Substitutions in a helical minibinder against the ribonuclease VapC

The starting design is a 66-residue minibinder that lays two helices across a mostly helical surface of its target, the ribonuclease VapC from Rhizobium. Every structure and every effect on binding reported here comes from computation, not experiment.

Target sequence: MRVIDSSAWIEWLTKSAAGTRLQAEIPERDQCIVPTIVQLELSKWLAREKDEEAVDSFIAYTATCMVVSLDTTLARRAAEISAAHKLATADAIIYATAERHDADILTCDAHFKDLERVIYIDKKD

Starting design: SEALIASIIEIQSLIIRFRSLRAKYRRLAAQGKGVPESKSMQDFASSLIEVLEKELKKKQAILAAQ

This is the structural model for those sequences.
Amino acid sequence: MRVIDSSAWIEWLTKSAAGTRLQAEIPERDQCIVPTIVQLELSKWLAREKDEEAVDSFIAYTATCMVVSLDTTLARRAAEISAAHKLATADAIIYATAERHDADILTCDAHFKDLERVIYIDKKD
Amino acid sequence: SEALIASIIEIQSLIIRFRSLRAKYRRLAAQGKGVPESKSMQDFASSLIEVLEKELKKKQAILAAQ
Repeated sequence: MRVIDSSAWIEWLTKSAAGTRLQAEIPERDQCIVPTIVQLELSKWLAREKDEEAVDSFIAYTATCMVVSLDTTLARRAAEISAAHKLATADAIIYATAERHDADILTCDAHFKDLERVIYIDKKD
Repeated sequence: SEALIASIIEIQSLIIRFRSLRAKYRRLAAQGKGVPESKSMQDFASSLIEVLEKELKKKQAILAAQ
């Protein structure tokens, strides 16, 4: 099981240099956990950078993955993670979601770089 | 199995959706609607088609073996 955070989605979907290196790490849909905060962040990005049809298509794709909503227990755990690792709220929710499901996190965001469960792909190079 | 067949149909539906989206962006590019916006939009659709096609081939092979 793997969570793809928003930064990795963006690099992969734009076929950036980092996105090309991510290709081998992209899970199949039944092994892909999608936190709803990632759907929020990608919907905002796609609406801004592309169009509403792209947003609807991304939502349709991720709806066939394992979508995980932010519930009370997960929100409380994310608050602890945010404080412990100095992560922004969205990143802490993503980390807590991966932790709950015994999953790793595929990311290009350096804030995750040295944390457990993290497969970090540097955007530079 | 019914679950496997349902999964294949779902993948095929998603591939059709993303191929339609990519064709839209290719038409916009042909009308002089900006490169790189047009390339970025085609890349979005192509990335998802590639994953879906790989998964489709795997599941079709499993079905054929049953």

On binder helix 1, Leu14, Arg17 and Phe18 lie along the target helix bearing Ser57, Ala60, Tyr61 and Thr64. On helix 2, Phe44, Leu48 and Val51 cover a hydrophobic patch around target Trp12 and Leu13. Charged target residues flank the site, with Glu28 and Arg29 at one end and Lys50, Asp51 and Glu53 at the other. Each mutant is made from, and compared with, the best design so far, called the working design.

1. For the F44D mutant, predicted affinity declines sharply. Binder Phe44 rests against target Leu13, Leu46, Lys50, Ala54 and Phe58 and forms a backbone hydrogen bond with Leu13. The mutant cannot be placed reliably on the target, so its contacts are unknown, but a short, charged side chain probably suits this largely nonpolar pocket poorly. Phe44 stays.

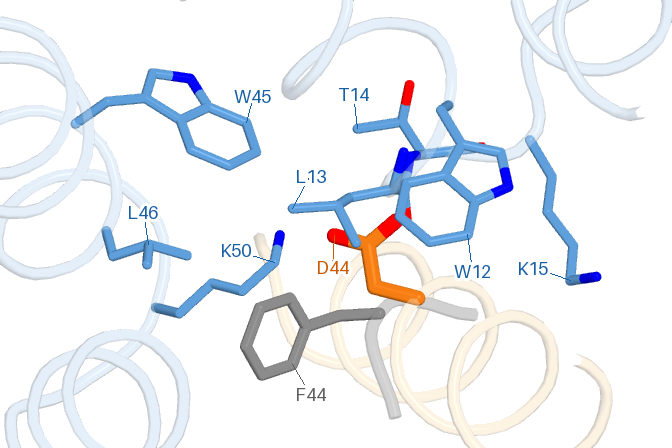
F44D laid onto the earlier pose, with the old side chain gray, the new one orange, and target residues including Leu13, Leu46 and Lys50 blue. The close-ups each come from a single predicted structure, whose polar contacts are dashed; the discussion ignores those that don't recur across predictions.

2. Introducing L48F greatly raises predicted affinity. Binder Leu48 touches target Trp12, Leu13 and Tyr61, and phenylalanine keeps these while reaching Trp9 and Phe58. The larger, flat ring appears to fill an aromatic hollow that leucine only partly occupies. Elsewhere, binder Ser7 gains a hydrogen bond to target Arg29, and binder Leu14 meets target Tyr61. L48F enters the working design.

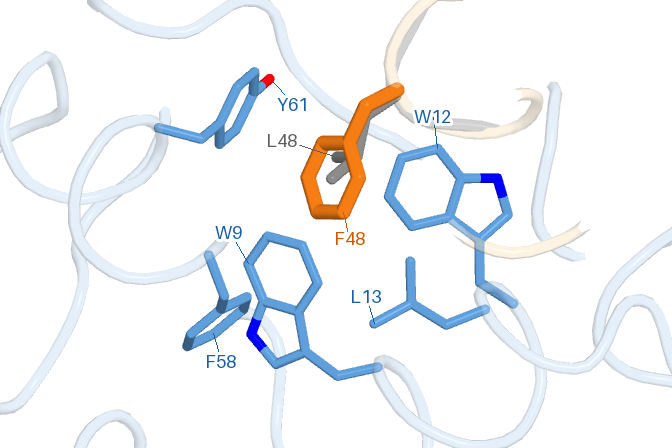
L48F with target Trp9, Trp12, Leu13, Phe58 and Tyr61.

3. Consider F48M. Relative to the working design, modelled affinity is much lower. Methionine loses target Trp9 and Phe58 and is left with the partners leucine had. Hydrophobicity and length alone thus seem unable to replace the breadth and rigidity of a ring. Phe48 is retained.

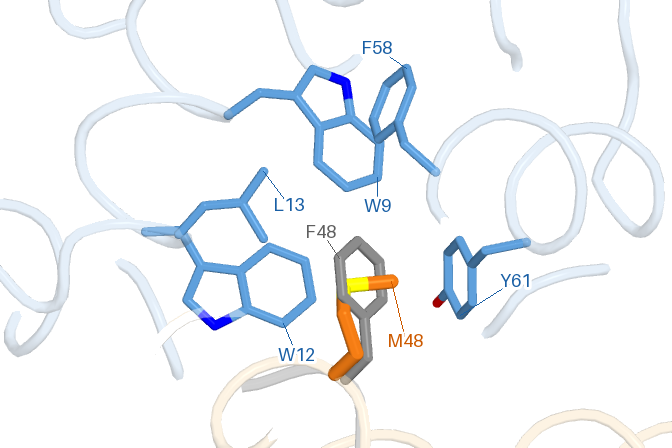
F48M with target Trp9, Trp12, Leu13, Phe58 and Tyr61.

4. E55D, compared with the working design, produces looser predicted binding. Glu55, on binder helix 2, forms a salt bridge with target Arg29 and lies against target Glu28 despite their like charges. Aspartate, one methylene shorter, keeps the bridge and the nearby repulsion but gives up the packing, which may account for the loss. Glu55 stays.

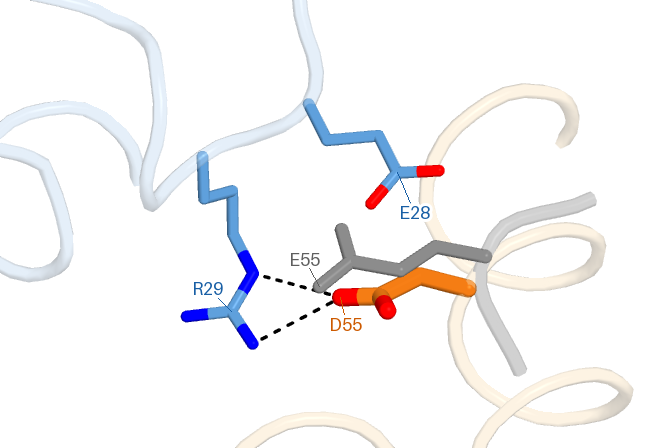
E55D with target Glu28 and Arg29.

5. With K58H, predicted affinity is improved. Binder Lys58, late in helix 2, forms a salt bridge with Glu28 in a target loop. Histidine instead hydrogen-bonds to that residue and rests against it, a close fit that may be worth more than a flexible ion pair. Nearby, binder Val51 reaches target Ile26 and binder Glu55 bonds to the backbone of target Arg29, although binder Phe48 loses target Phe58. K58H is carried forward.

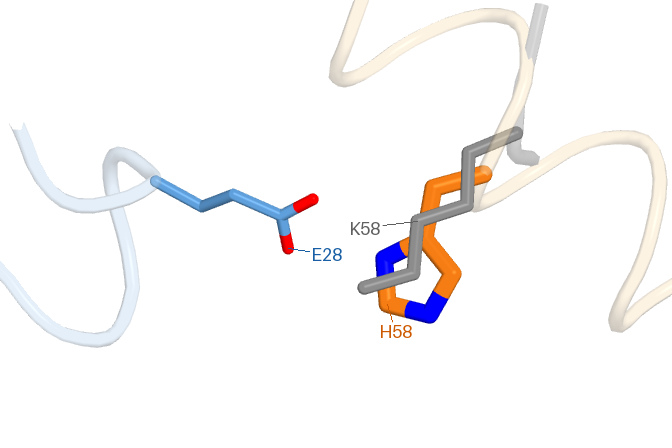
K58H with target Glu28.

6. For the K59R mutant, computed affinity holds about steady. Lysine and arginine at this helix 2 position both form salt bridges with target Glu28 and Asp30, suggesting that either positive group serves this acidic edge. The working design keeps Lys59.

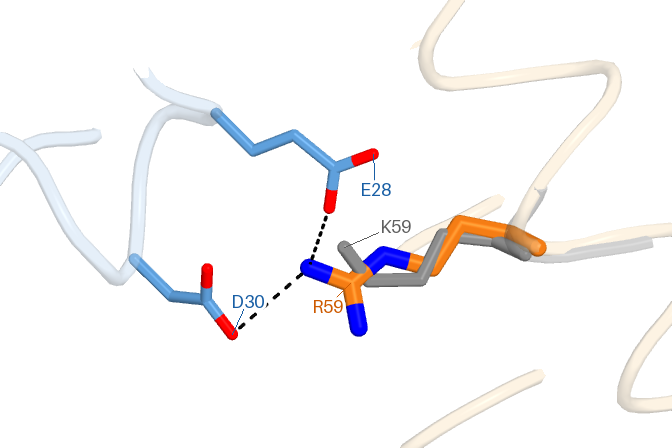
K59R with target Glu28 and Asp30.

7. Introducing I11E lowers predicted affinity. Ile11, on binder helix 1, leans on target Arg29, and glutamate keeps that contact while adding a salt bridge. Arg29 already pairs with binder Glu10 and Glu55, so another carboxylate may not repay the cost of shedding its water. Binder His58 also loses its packing against target Glu28. Ile11 stays.

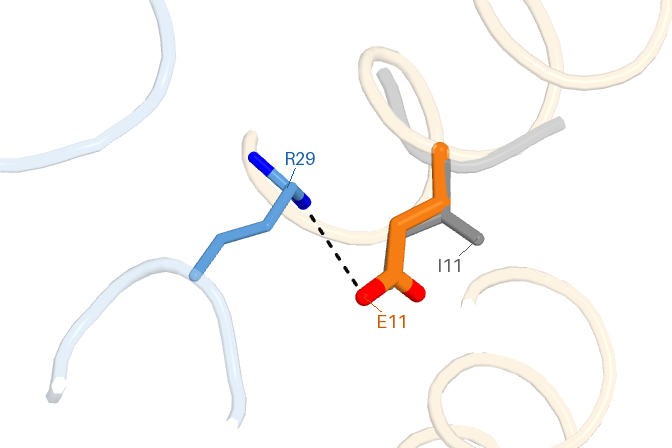
I11E with target Arg29.

8. Consider F18L. Expected affinity falls below that of the working design. The ring of binder Phe18 extends from helix 1 to target Ser57 and Tyr61, whereas leucine only grazes Ser57. Losing the aromatic contact with Tyr61 is a likely cause, and binder Val51 loses touch with the same tyrosine. Phe18 is retained.

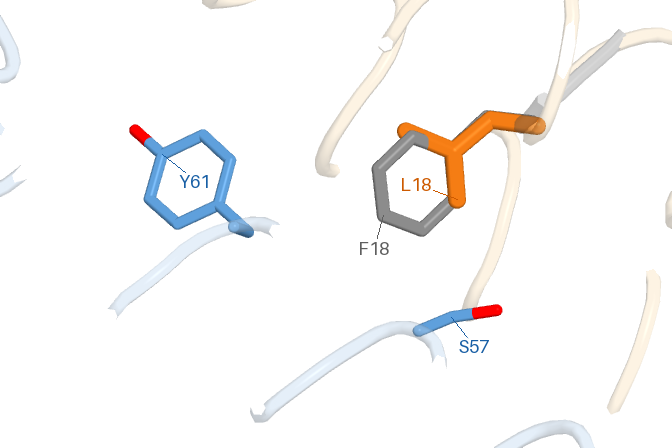
F18L with target Ser57 and Tyr61.

9. E37H produces tighter predicted binding than the working design. Glu37, early in binder helix 2, has no lasting contact with the target. Histidine settles against target Lys50 and Asp51 and hydrogen-bonds to the latter, while binder Tyr25 gains a hydrogen bond to target Glu53. The benefit plausibly comes from engaging an idle position and removing a negative charge near these acids. E37H joins the working design.

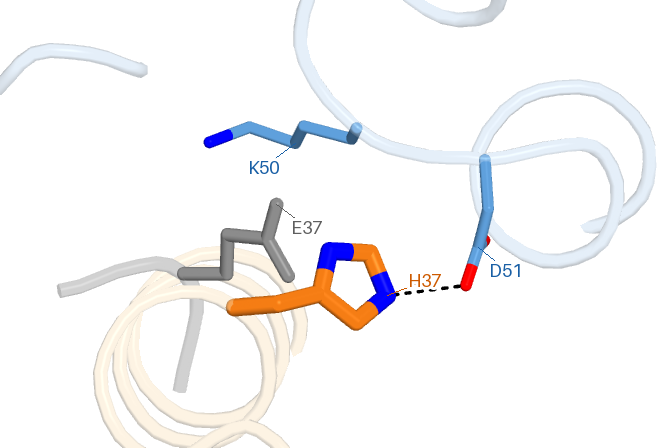
E37H with target Lys50 and Asp51.

10. With E55Y, modelled affinity is much worse. Tyrosine still touches target Glu28 and finds a hydrogen bond to the backbone of target Pro27, but it forfeits the salt bridge, backbone hydrogen bond and packing that binder Glu55 has with target Arg29. Binder His58 also loses its hold on Glu28, so the bulky ring seems to disrupt the local polar network. Glu55 stays.

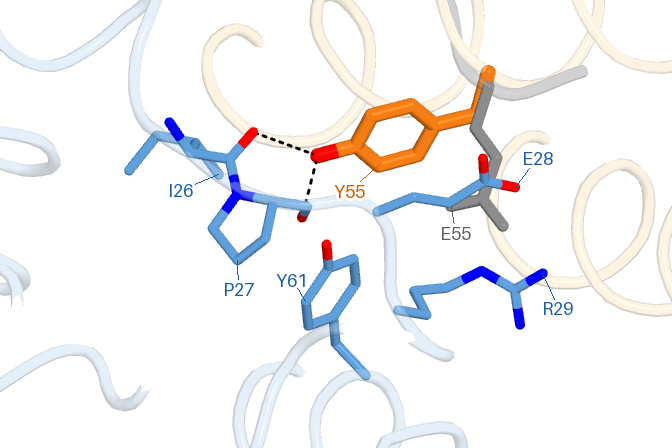
E55Y with target Ile26, Pro27, Glu28, Arg29 and Tyr61.

11. For the F18I mutant, predicted affinity declines steeply. Isoleucine only brushes target Ser57 and Ala60 and, like leucine, misses Tyr61. Along helix 1, binder Arg17 and Tyr25 lose their hydrogen bonds to target Asp56 and Glu53, respectively. Branching close to the backbone may disturb how the helix sits, which would explain a larger penalty than with leucine. Phe18 remains.

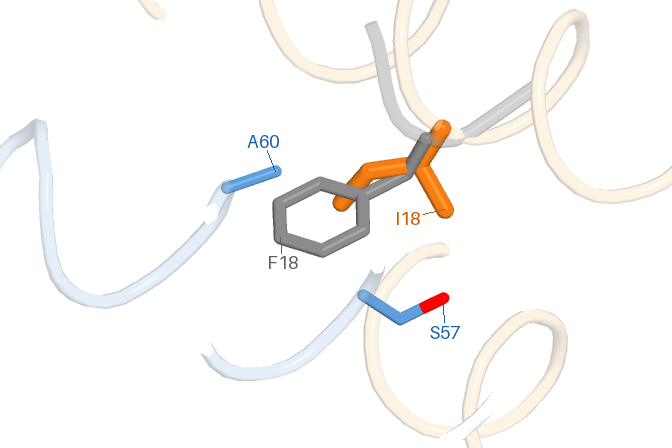
F18I, with the old binder laid onto the new pose, beside target Ser57 and Ala60.

12. Introducing F48V lowers computed affinity. Valine retains target Tyr61 but cannot reach Trp9, Trp12, Leu13 or Phe58, presumably leaving the hollow underfilled. The contacts do not explain why the drop is milder than for methionine, which was tested in an earlier working design. Phe48 stays.

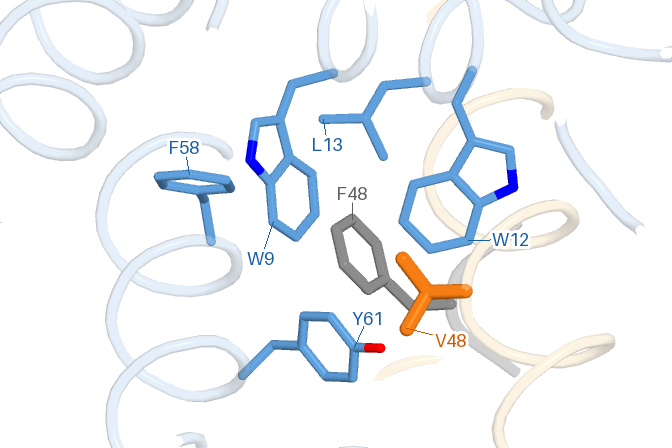
F48V with target Trp9, Trp12, Leu13, Phe58 and Tyr61.

13. Consider L21A. Relative to the working design, predicted affinity is lowered. Leu21, on binder helix 1, lies against target Glu53, which alanine scarcely reaches, and binder His37 loses its contacts with target Asp51 in the mutant. Nonpolar bulk appears useful even beside a charged residue, perhaps by covering its aliphatic stem. Leu21 is kept.

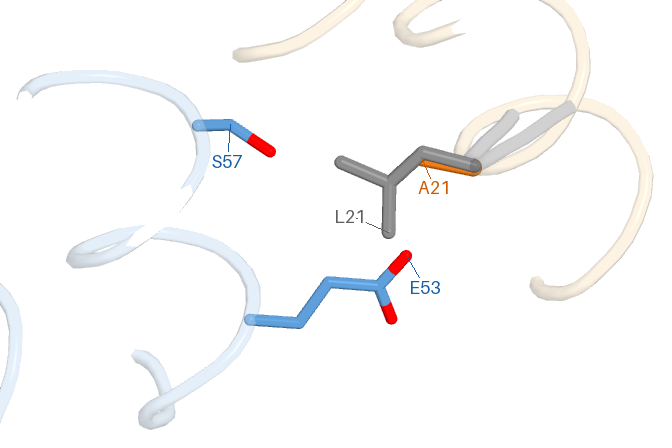
L21A with target Glu53 and Ser57.

14. E10Q produces predicted binding about equivalent to that of the working design. On binder helix 1, glutamine replaces the salt bridge to target Arg29 with a hydrogen bond and still touches target Thr64. A neutral polar partner seems sufficient here. Glu10 stays.

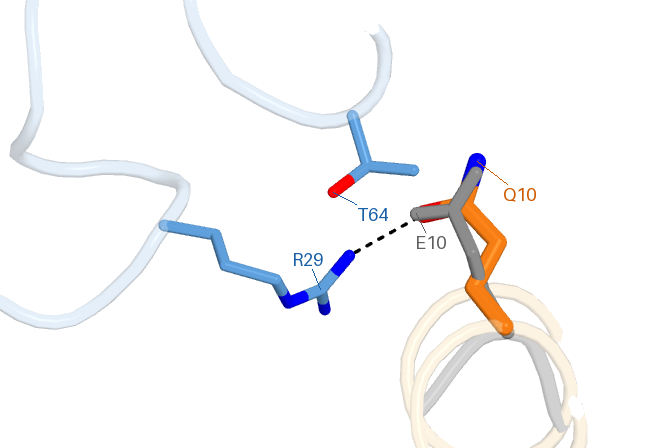
E10Q with target Arg29 and Thr64.

15. With I11M, expected affinity is essentially maintained. Methionine lies against target Arg29 as isoleucine does. Taken with I11E, this suggests that the position prefers a nonpolar side chain but tolerates different shapes. The working design keeps Ile11.

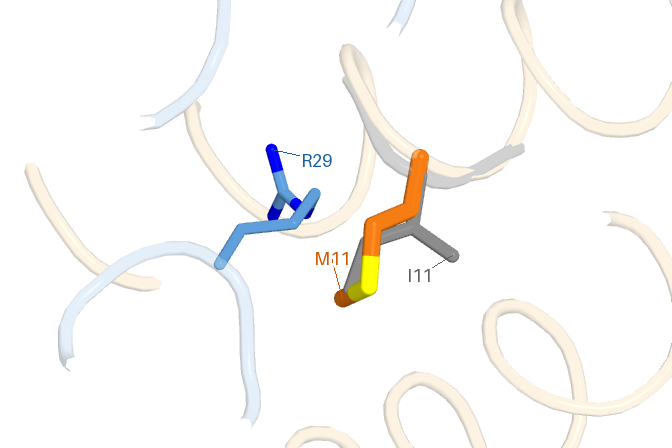
I11M with target Arg29.

16. For the S7D mutant, modelled affinity is roughly unchanged. Ser7, early in binder helix 1, hydrogen-bonds to target Arg29. Aspartate makes this a salt bridge but sits near the like charge of target Asp30, and binder Lys59 loses its bridge to target Glu28. These effects may cancel. Ser7 stays.

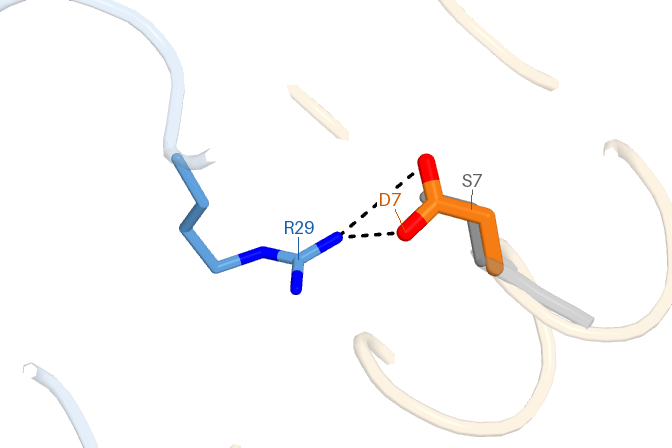
S7D with target Arg29.

17. Introducing Y25H keeps predicted affinity about level. Tyr25, late in binder helix 1, hydrogen-bonds to target Asp51 and Glu53, while histidine reaches only Glu53. The bond to Asp51 appears dispensable, possibly because binder His37 also engages that residue. Tyr25 is retained.

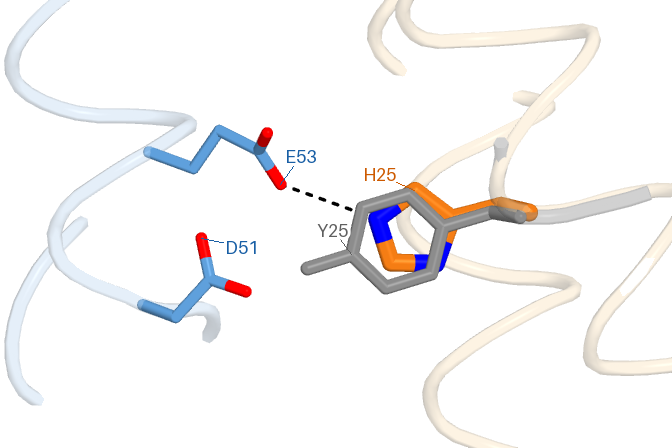
Y25H with target Asp51 and Glu53.

18. Consider S47I. Computed affinity is neither clearly raised nor lowered. Ser47, on binder helix 2, touches target Trp12 and hydrogen-bonds to target Lys15. Isoleucine gives up the bond and packs against Trp12, Leu13 and Lys15, but neighbouring binder Phe48 loses target Trp12 and Phe58. Packing gained at one position may therefore be paid for at the next. Ser47 stays.

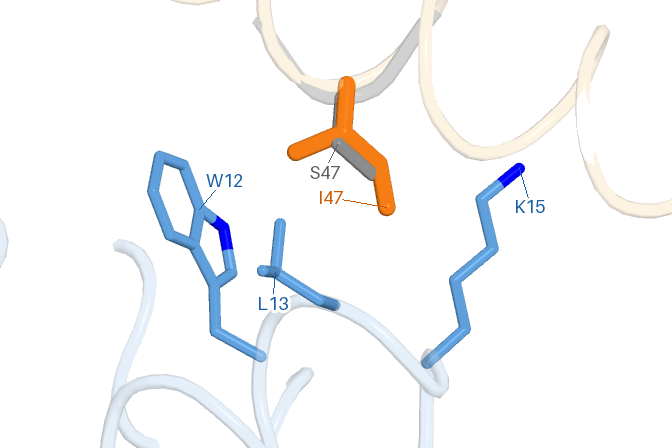
S47I with target Trp12, Leu13 and Lys15.

The best design overall carries L48F, K58H and E37H. Its interface is modelled with confidence, and it is predicted to bind far better than the starting design.

Final design: SEALIASIIEIQSLIIRFRSLRAKYRRLAAQGKGVPHSKSMQDFASSFIEVLEKELKHKQAILAAQ

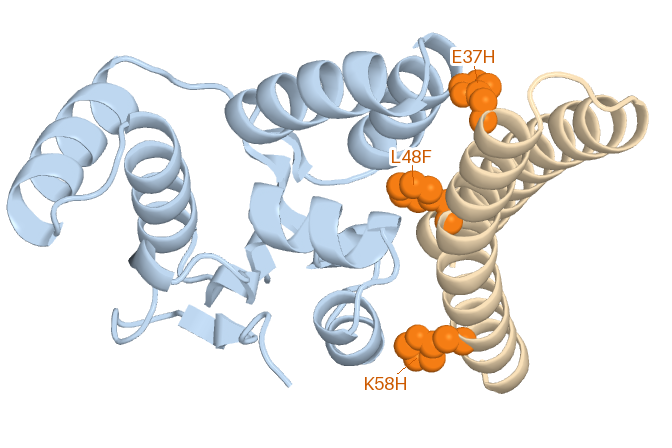
The final complex, with the target pale blue, the binder pale orange, and binder His37, Phe48 and His58 as orange spheres.

The predictions favor a binder with an aromatic core: Phe48 in the hollow formed by target Trp9, Trp12, Leu13, Phe58 and Tyr61, Phe44 against target Leu13, Leu46 and Ala54, and Phe18 against target Ser57 and Tyr61. Around this core, they favor histidines at binder positions 37 and 58, which combine packing with hydrogen bonds to target Asp51 and Glu28, respectively. They also prefer glutamate at 55 and a nonpolar residue at 11, both facing target Arg29, and the bulk of leucine at 21 against target Glu53. Binder positions 7, 10, 25, 47 and 59 accept the alternatives tested with little predicted change. The changes to avoid are replacing the core rings with aliphatic or charged side chains, shortening Leu21 or Glu55, putting a bulky ring at 55, and adding an acid at 11, even though it forms a new salt bridge.